# Varying an antibody Fv against a Streptomyces family I36 peptidase inhibitor

The starting design is an antibody Fv that sits across strands and loops of its target, a Streptomyces protein of peptidase inhibitor family I36.

Target: MNLQRKLASMALAGGLAVSGLAATATPASAVGGCDSDQLCLYRSTNFRTMALETTRTFDCWELIEYGLTYPWNGISSYVNNLPFKATLWERSGSLWLEAATIRSGGSSSNSTTHYGFTHSEYICTGGADPRDFFS

Starting design: VH: QVQLQQWGAGLLKPSETLSLTCAVYGGFSEGYWDSWIRQPPGKGLEWIGEISQSGNTSYNPSLKSRVTMSVDTSKNQFSLKVSSVTAADTAVYFCARSEEEYYYLDVWGKGTTVTVSS VL: QSVLTQPPSASGTPGQRVSISCSGSSSNIGYSSVWWYQQLPGTAPKLLIFRKNERPSGVPDRFSGSKSGTSASLAISGLRSEDEADYYCAADPRSSDTIVFGTGTKVTVL

This is the structural model for those sequences.
Amino acid sequence: MNLQRKLASMALAGGLAVSGLAATATPASAVGGCDSDQLCLYRSTNFRTMALETTRTFDCWELIEYGLTYPWNGISSYVNNLPFKATLWERSGSLWLEAATIRSGGSSSNSTTHYGFTHSEYICTGGADPRDFFS
Amino acid sequence: QVQLQQWGAGLLKPSETLSLTCAVYGGFSEGYWDSWIRQPPGKGLEWIGEISQSGNTSYNPSLKSRVTMSVDTSKNQFSLKVSSVTAADTAVYFCARSEEEYYYLDVWGKGTTVTVSS
Amino acid sequence: QSVLTQPPSASGTPGQRVSISCSGSSSNIGYSSVWWYQQLPGTAPKLLIFRKNERPSGVPDRFSGSKSGTSASLAISGLRSEDEADYYCAADPRSSDTIVFGTGTKVTVL
């Protein structure tokens, strides 16, 4: 079970603790409230309803535990600020199929039209294999 | 209907820097990644790297030390530089685009022949 | 580094079915993401098959893809002379943000 639960309505604090004139640069607001070292998955489009957030670069999660798969809306938007891609997996009988990927540095405000994002059972970071975690 | 047009110097001497640019016309899709691919004469395709519209890059590890890509979103252009070229860099160079969620390249430029002389 | 291996050539007569294999290794690919390109002589590659067995608009249904384990296959049914081209498989290895192309197969129509 993944312990990196969504922090509801989390918005990144807009300011860095910086003083002086050269420090007046506004810190960038994270897209969707996703910290610069996190993968964030949302149940709604436009980065609403954050359901899973993680800093783990080599791990796997079962998406139903987060309401992020069929029969609900699946992963409807996402932000991947991890330095590694994330891979979405489904099963077909005894086969484990890679259904879609999320590039490092990738994001989408609407992934609801892509079957892999609405129907995958697992997500893994860094090339982790869900068979090592759930079989 | 997205079209890619590419240009750059076609003849280089060893140790020079290869510089190519690709412009994208038609369609203004959100969430895309742009790639460079090369094909030496009579040989197969080799992926060089990709860049996002926000400047995130991923490079072929065998070329990473010599490759730099950049993007100019105001002109819908992206560029490739390959430093310290040798005859092994002689190839046709293609630019191509993929959607954010996929790695497959569904729109390609026509290619630019680059020859590195002796 | 990962290699996707294809036979260097394949041939058939018009109307026949030709299959092209693409073999990977456990270290380099998720075969659910294997896709295929056609490259006509003197042209850029063209996407032929993506995801499992989807075709872009304009690609006839006589082109089909399949996969099993660490292998994938492109099939061309009803072979025509215009199918004479080079064919490449491609994939994104599971542990990296890279693209790998197959070694390529020249299809000849006899």

All structures and binding effects here come from computational prediction, not from laboratory measurement. Numbering is sequential along each chain. Antibody residues are marked VH or VL, and unmarked residues belong to the target.

Two basic target residues organize the starting interface. Arg103 forms a salt bridge with VH Glu50, hydrogen-bonds to VH Ser98 and lies against VH Trp33 and VH Tyr103. Lys85 pairs with VL Asp92 and bonds to the CDR-L3 backbone. Each variant is compared with the parent sequence, meaning the best design so far.

## 1. VH serine 58 to asparagine and VL proline 93 to isoleucine

The predicted outcome for this pair, relative to the starting design, is a gain. VH Asn58 grazes Arg103, where serine had no stable contact, and VL Ile93 keeps proline's backbone hydrogen bond to Lys85. The pose shifts: VH Glu101 trades its bond to Ser108 for bonds to Tyr78, His114 and the Thr101 backbone, while VL Arg94 loses a salt bridge to Asp129. Neither mutation can be credited alone, and both are carried forward.

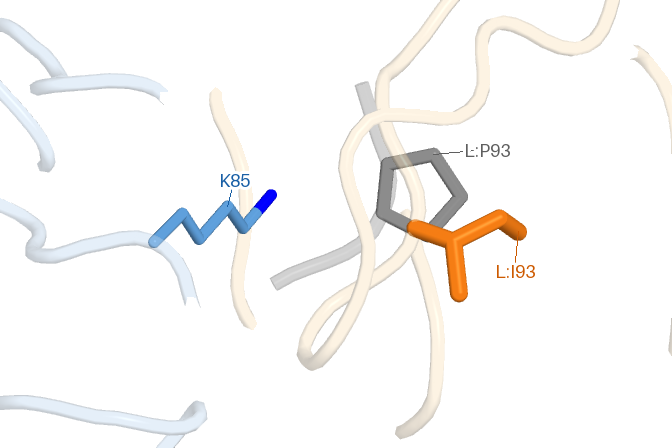
VL proline 93 to isoleucine beside Lys85, with the old side chain gray, the new one orange and the target blue. Throughout, dashed lines are the polar contacts of just the one model drawn; some don't hold up in repeat predictions, and the text doesn't count them.

## 2. VH glutamate 101 to alanine

With this mutation, the antibody is expected to bind more tightly. Glutamate's hydrogen bonds to Tyr78 and His114 disappear, but this CDR-H3 position keeps its backbone bond with Thr101 and its packing against Phe117. Holding a charge among aromatic rings may have cost more than those bonds repaid. Alanine joins the parent sequence.

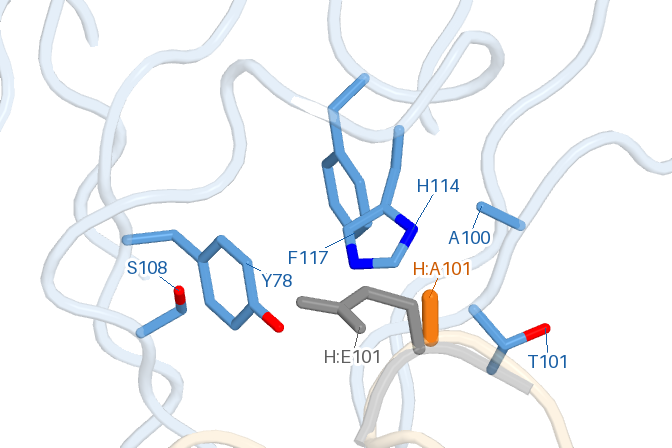
VH glutamate 101 to alanine, with Tyr78, Thr101, His114 and Phe117.

## 3. VH tyrosine 103 to aspartate

This mutation is a predicted loss for binding. The tyrosine rests on Thr101 and Arg103 of the target. Aspartate hydrogen-bonds to Thr101, but gives up the arginine contact and brings a negative charge near Glu98. Lost packing and repulsion are both plausible causes, and tyrosine stays.

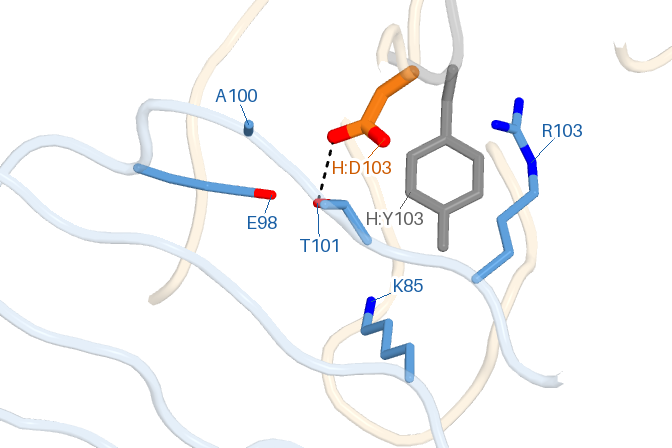
VH tyrosine 103 to aspartate, with target Glu98, Thr101 and Arg103.

## 4. VH glutamate 99 to histidine

With histidine here, the complex is predicted to form more readily. The glutamate only brushes Arg103 and His114, whereas histidine settles against His114, suggesting that a ring suits this spot better than a carboxylate. Elsewhere, VH Glu30 moves from Ser109 to Thr113, and VH Glu100 exchanges a bond to the Ser107 backbone for one to Tyr78. The mutation is kept.

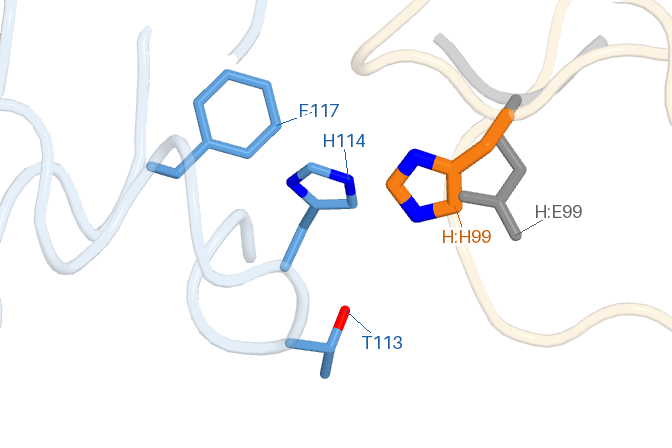
VH glutamate 99 to histidine, with Thr113, His114 and Phe117.

## 5. VH asparagine 58 to glutamine

In summary, the prediction is a neutral change. Asparagine in this CDR-H2 position skims Arg103 and Ser104, and the longer amide skims only Ser104. Such marginal contacts probably leave little to gain or lose. The parent sequence keeps asparagine.

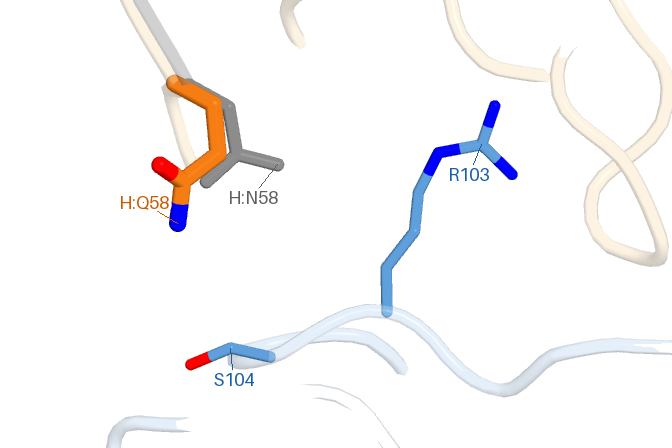
VH asparagine 58 to glutamine, with Arg103 and Ser104.

## 6. VL aspartate 92 to serine and VL aspartate 97 to methionine

Against the parent sequence, the computed outcome is a large loss. VL Ser92 scarcely reaches Lys85, so the salt bridge is gone. VL Met97 spreads over Lys85, Arg103 and Ser104, but lacks aspartate's hydrogen bond to the Ser104 backbone. Removing two acids beside a basic patch is the likely problem, though their shares cannot be separated. Both aspartates stay.

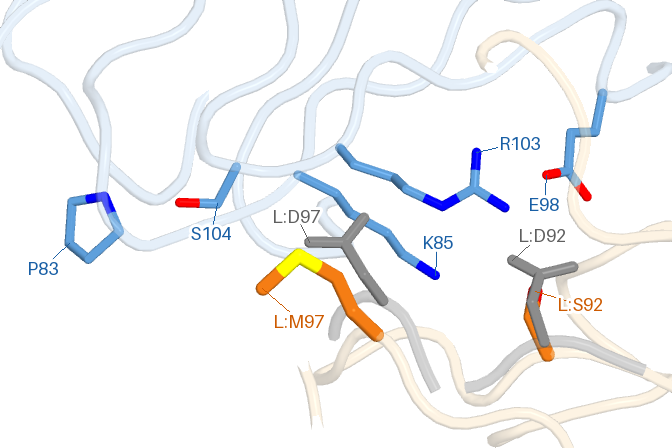
VL aspartate 92 to serine and VL aspartate 97 to methionine, with Lys85, Glu98, Arg103 and Ser104.

## 7. VL arginine 51 to lysine

With lysine, the antibody is expected to bind about as tightly. The CDR-L2 arginine forms a salt bridge with Glu90, while lysine makes only a glancing contact with Ala99. That bridge apparently adds little, as is common when water competes for the charges. Arginine is retained.

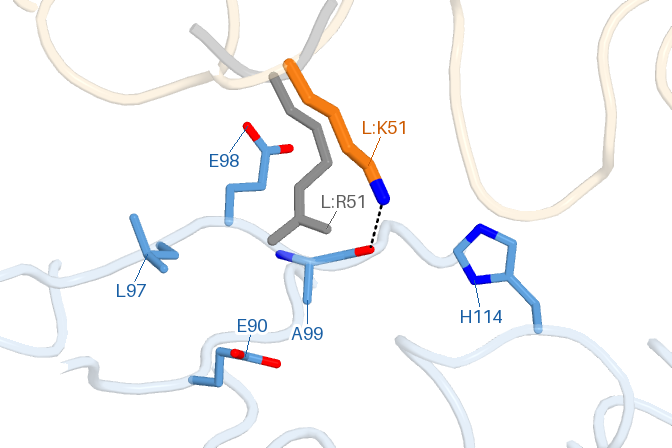
VL arginine 51 to lysine, with Glu90 and Ala99.

## 8. VH asparagine 58 to aspartate and VH tyrosine 102 to leucine

This pair is a large loss for predicted binding. VH Asp58 remains at the fringe of Arg103, and VH Leu102 preserves tyrosine's backbone bond to Arg103 and its contact with His114. These direct contacts do not explain the drop. Changes nearby may contribute, since VH His99 leaves His114 and VH Glu100 loses its bond to Ser108. Neither mutation can be singled out, and neither is kept.

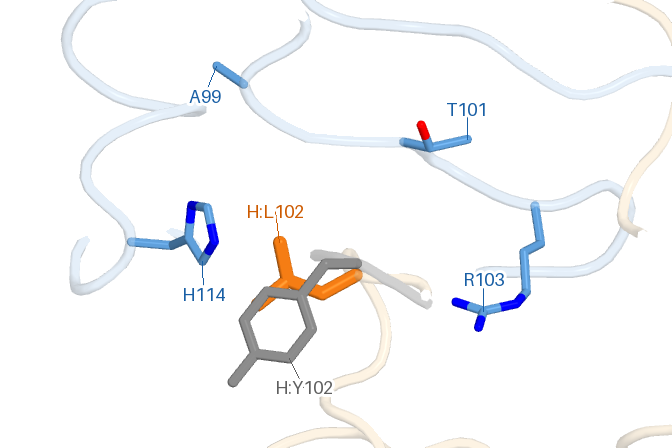
VH tyrosine 102 to leucine, with Ala99, Thr101, Arg103 and His114.

## 9. VH alanine 101 to valine and VH tyrosine 103 to tryptophan

With both mutations, the complex is predicted to form far less readily. VH Val101 keeps alanine's contacts and also meets Ala100. VH Trp103 keeps tyrosine's and adds a hydrogen bond to the Thr101 backbone. However, VH Glu100 comes away from Phe117, and VH Glu30 from Thr113. The added bulk may disturb a close fit, and the parent sequence stands.

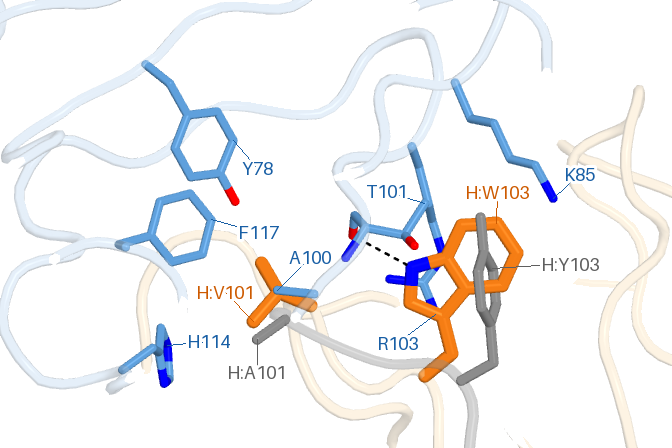
VH alanine 101 to valine and VH tyrosine 103 to tryptophan, with target Ala100, Thr101, Arg103 and Phe117.

## 10. VL serine 33 to asparagine

With asparagine introduced, modelled affinity holds steady. This CDR-L1 position bonds to Glu98 through its backbone in both designs. Asparagine adds a bond to the Glu98 backbone, which may merely replace one to water. Serine remains.

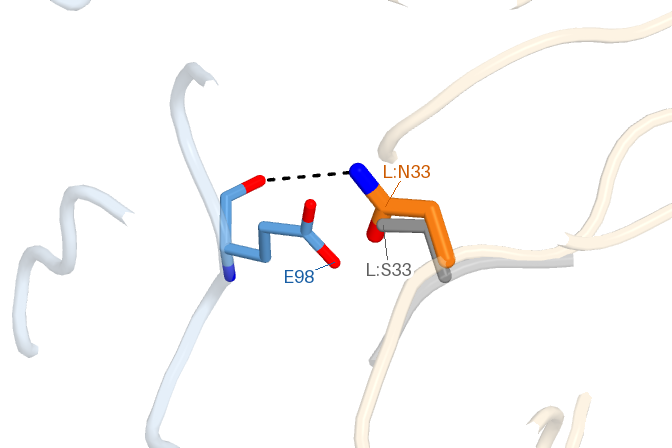
VL serine 33 to asparagine, with Glu98.

## 11. VH tyrosine 103 to tryptophan

Taken alone, this mutation is computed to be a neutral change. Either aromatic ring lies against Lys85, Thr101 and Arg103, so the site seems to accept both. This suggests that the large loss in variant 9 comes from VH Val101, by itself or combined with tryptophan. Tyrosine stays.

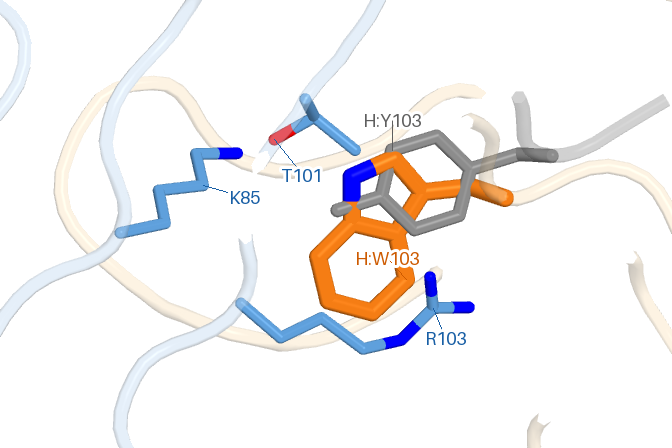
VH tyrosine 103 to tryptophan, with target Lys85, Thr101 and Arg103.

## 12. VL lysine 52 to asparagine

Compared with the parent sequence, the predicted result is a wash. Neither residue makes a lasting contact with the target, which probably explains why this CDR-L2 charge is dispensable. The mutation is not carried forward.

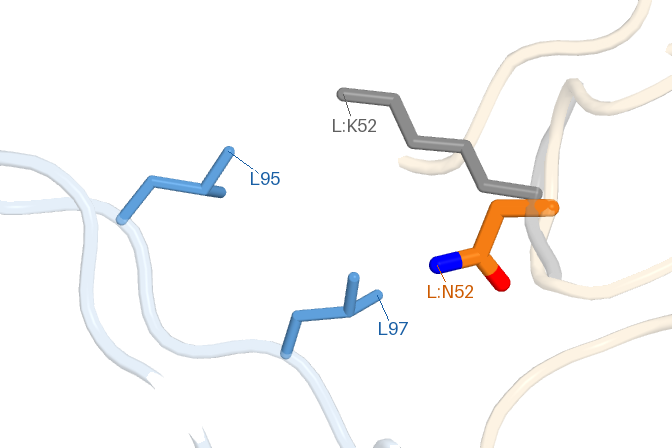
VL lysine 52 to asparagine, with Leu95 and Leu97.

## 13. VH alanine 101 to proline

With proline, the antibody is expected to bind less tightly. The backbone bond with Thr101 and the packing against His114 and Phe117 survive, and proline also touches Ala100. Yet VH His99 loses His114, and VH Glu30 loses Thr113. Together with the glutamate and valine variants, this suggests that anything larger than alanine fits poorly here. Alanine stays.

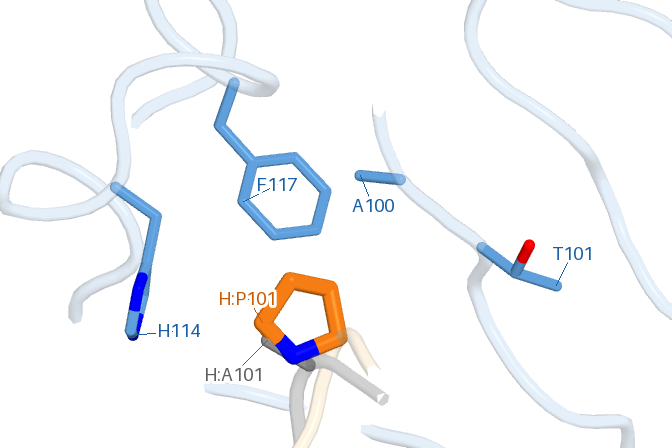
VH alanine 101 to proline, with the old binder overlaid on the new pose beside Ala100, Thr101, His114 and Phe117.

## 14. VL serine 32 to threonine

This mutation is binding-neutral in the prediction. Serine lightly touches Glu98, and threonine also brushes Lys85. The extra methyl group seems to find no substantial packing, and serine is retained.

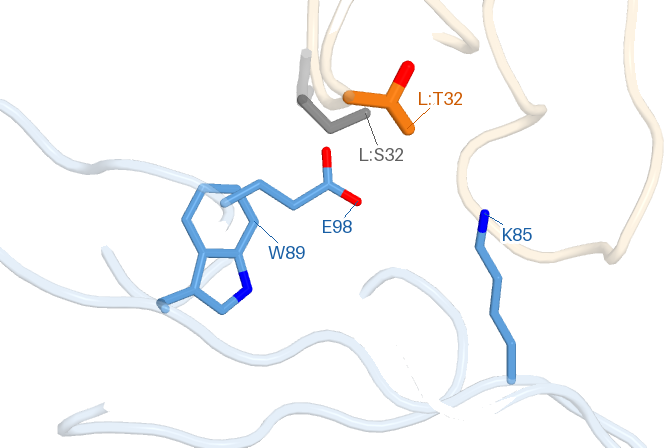
VL serine 32 to threonine, with Lys85, Trp89 and Glu98.

## 15. VL aspartate 97 to glutamate

With glutamate, the complex is expected to form about as readily. Aspartate lies against Arg103 and bonds to the Ser104 backbone, whereas glutamate lies against Lys85 and bonds to its backbone. The longer acid appears to make an even trade within the same basic patch. Aspartate remains.

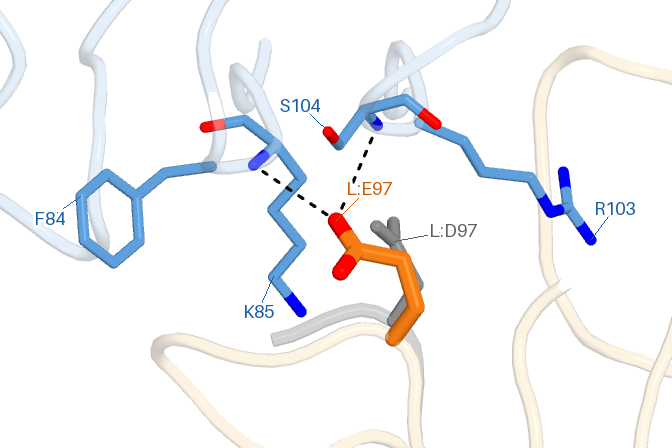
VL aspartate 97 to glutamate, with Lys85, Arg103 and Ser104.

## 16. VL serine 33 to alanine

With alanine introduced, predicted affinity is essentially unchanged. The bond to Glu98 uses the antibody's backbone and so persists, which likely explains why serine, asparagine and alanine fare alike. The parent sequence keeps serine.

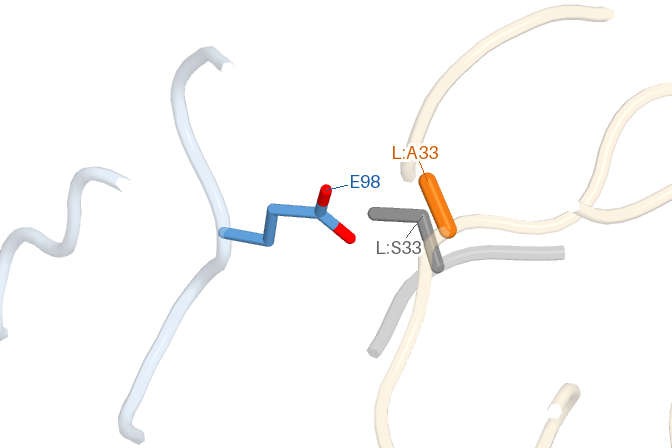
VL serine 33 to alanine, with Glu98.

## The best design and what the target favors

The best design is variant 4, which combines VH Asn58, VH His99, VH Ala101 and VL Ile93. It is predicted to bind far better than the start, and its interface is modelled with confidence.

Final design: VH: QVQLQQWGAGLLKPSETLSLTCAVYGGFSEGYWDSWIRQPPGKGLEWIGEISQSGNTNYNPSLKSRVTMSVDTSKNQFSLKVSSVTAADTAVYFCARSHEAYYYLDVWGKGTTVTVSS VL: QSVLTQPPSASGTPGQRVSISCSGSSSNIGYSSVWWYQQLPGTAPKLLIFRKNERPSGVPDRFSGSKSGTSASLAISGLRSEDEADYYCAADIRSSDTIVFGTGTKVTVL

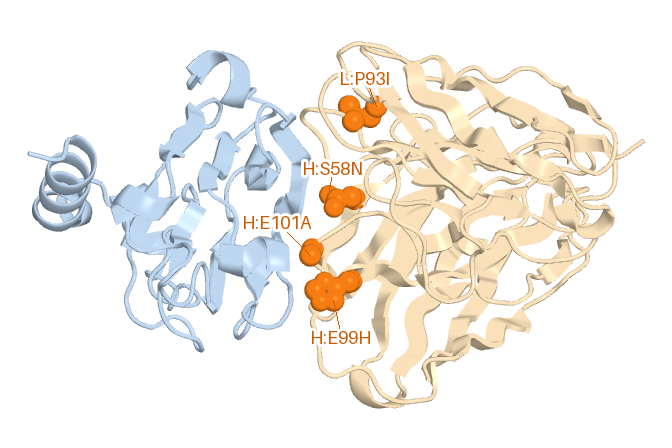
The final complex, with the target pale blue, the antibody pale orange and the side chains that differ from the start as orange spheres.

The predictions favor a binder that surrounds Arg103 and Lys85 with acids and aromatic rings. VH Glu50 and VL Asp92 supply the salt bridges, VH Trp33 lies against the arginine, and CDR-H3 and CDR-L3 add backbone hydrogen bonds. Either acid serves at VL position 97, and either tyrosine or tryptophan at VH position 103.

Near His114 and Phe117, the favored residues are histidine at VH position 99 and a small alanine at VH position 101, each in place of glutamate. VL Tyr31 covers a further patch around Trp89, though its contribution is untested. VL positions 32, 33, 51 and 52 tolerate the substitutions tried without benefit.

The predictions argue against aspartate at VH position 103 and against larger residues at VH position 101. They also disfavor removing both CDR-L3 acids together, or pairing VH Asp58 with VH Leu102. Throughout, suitable size and charge appear to matter more than extra contacts.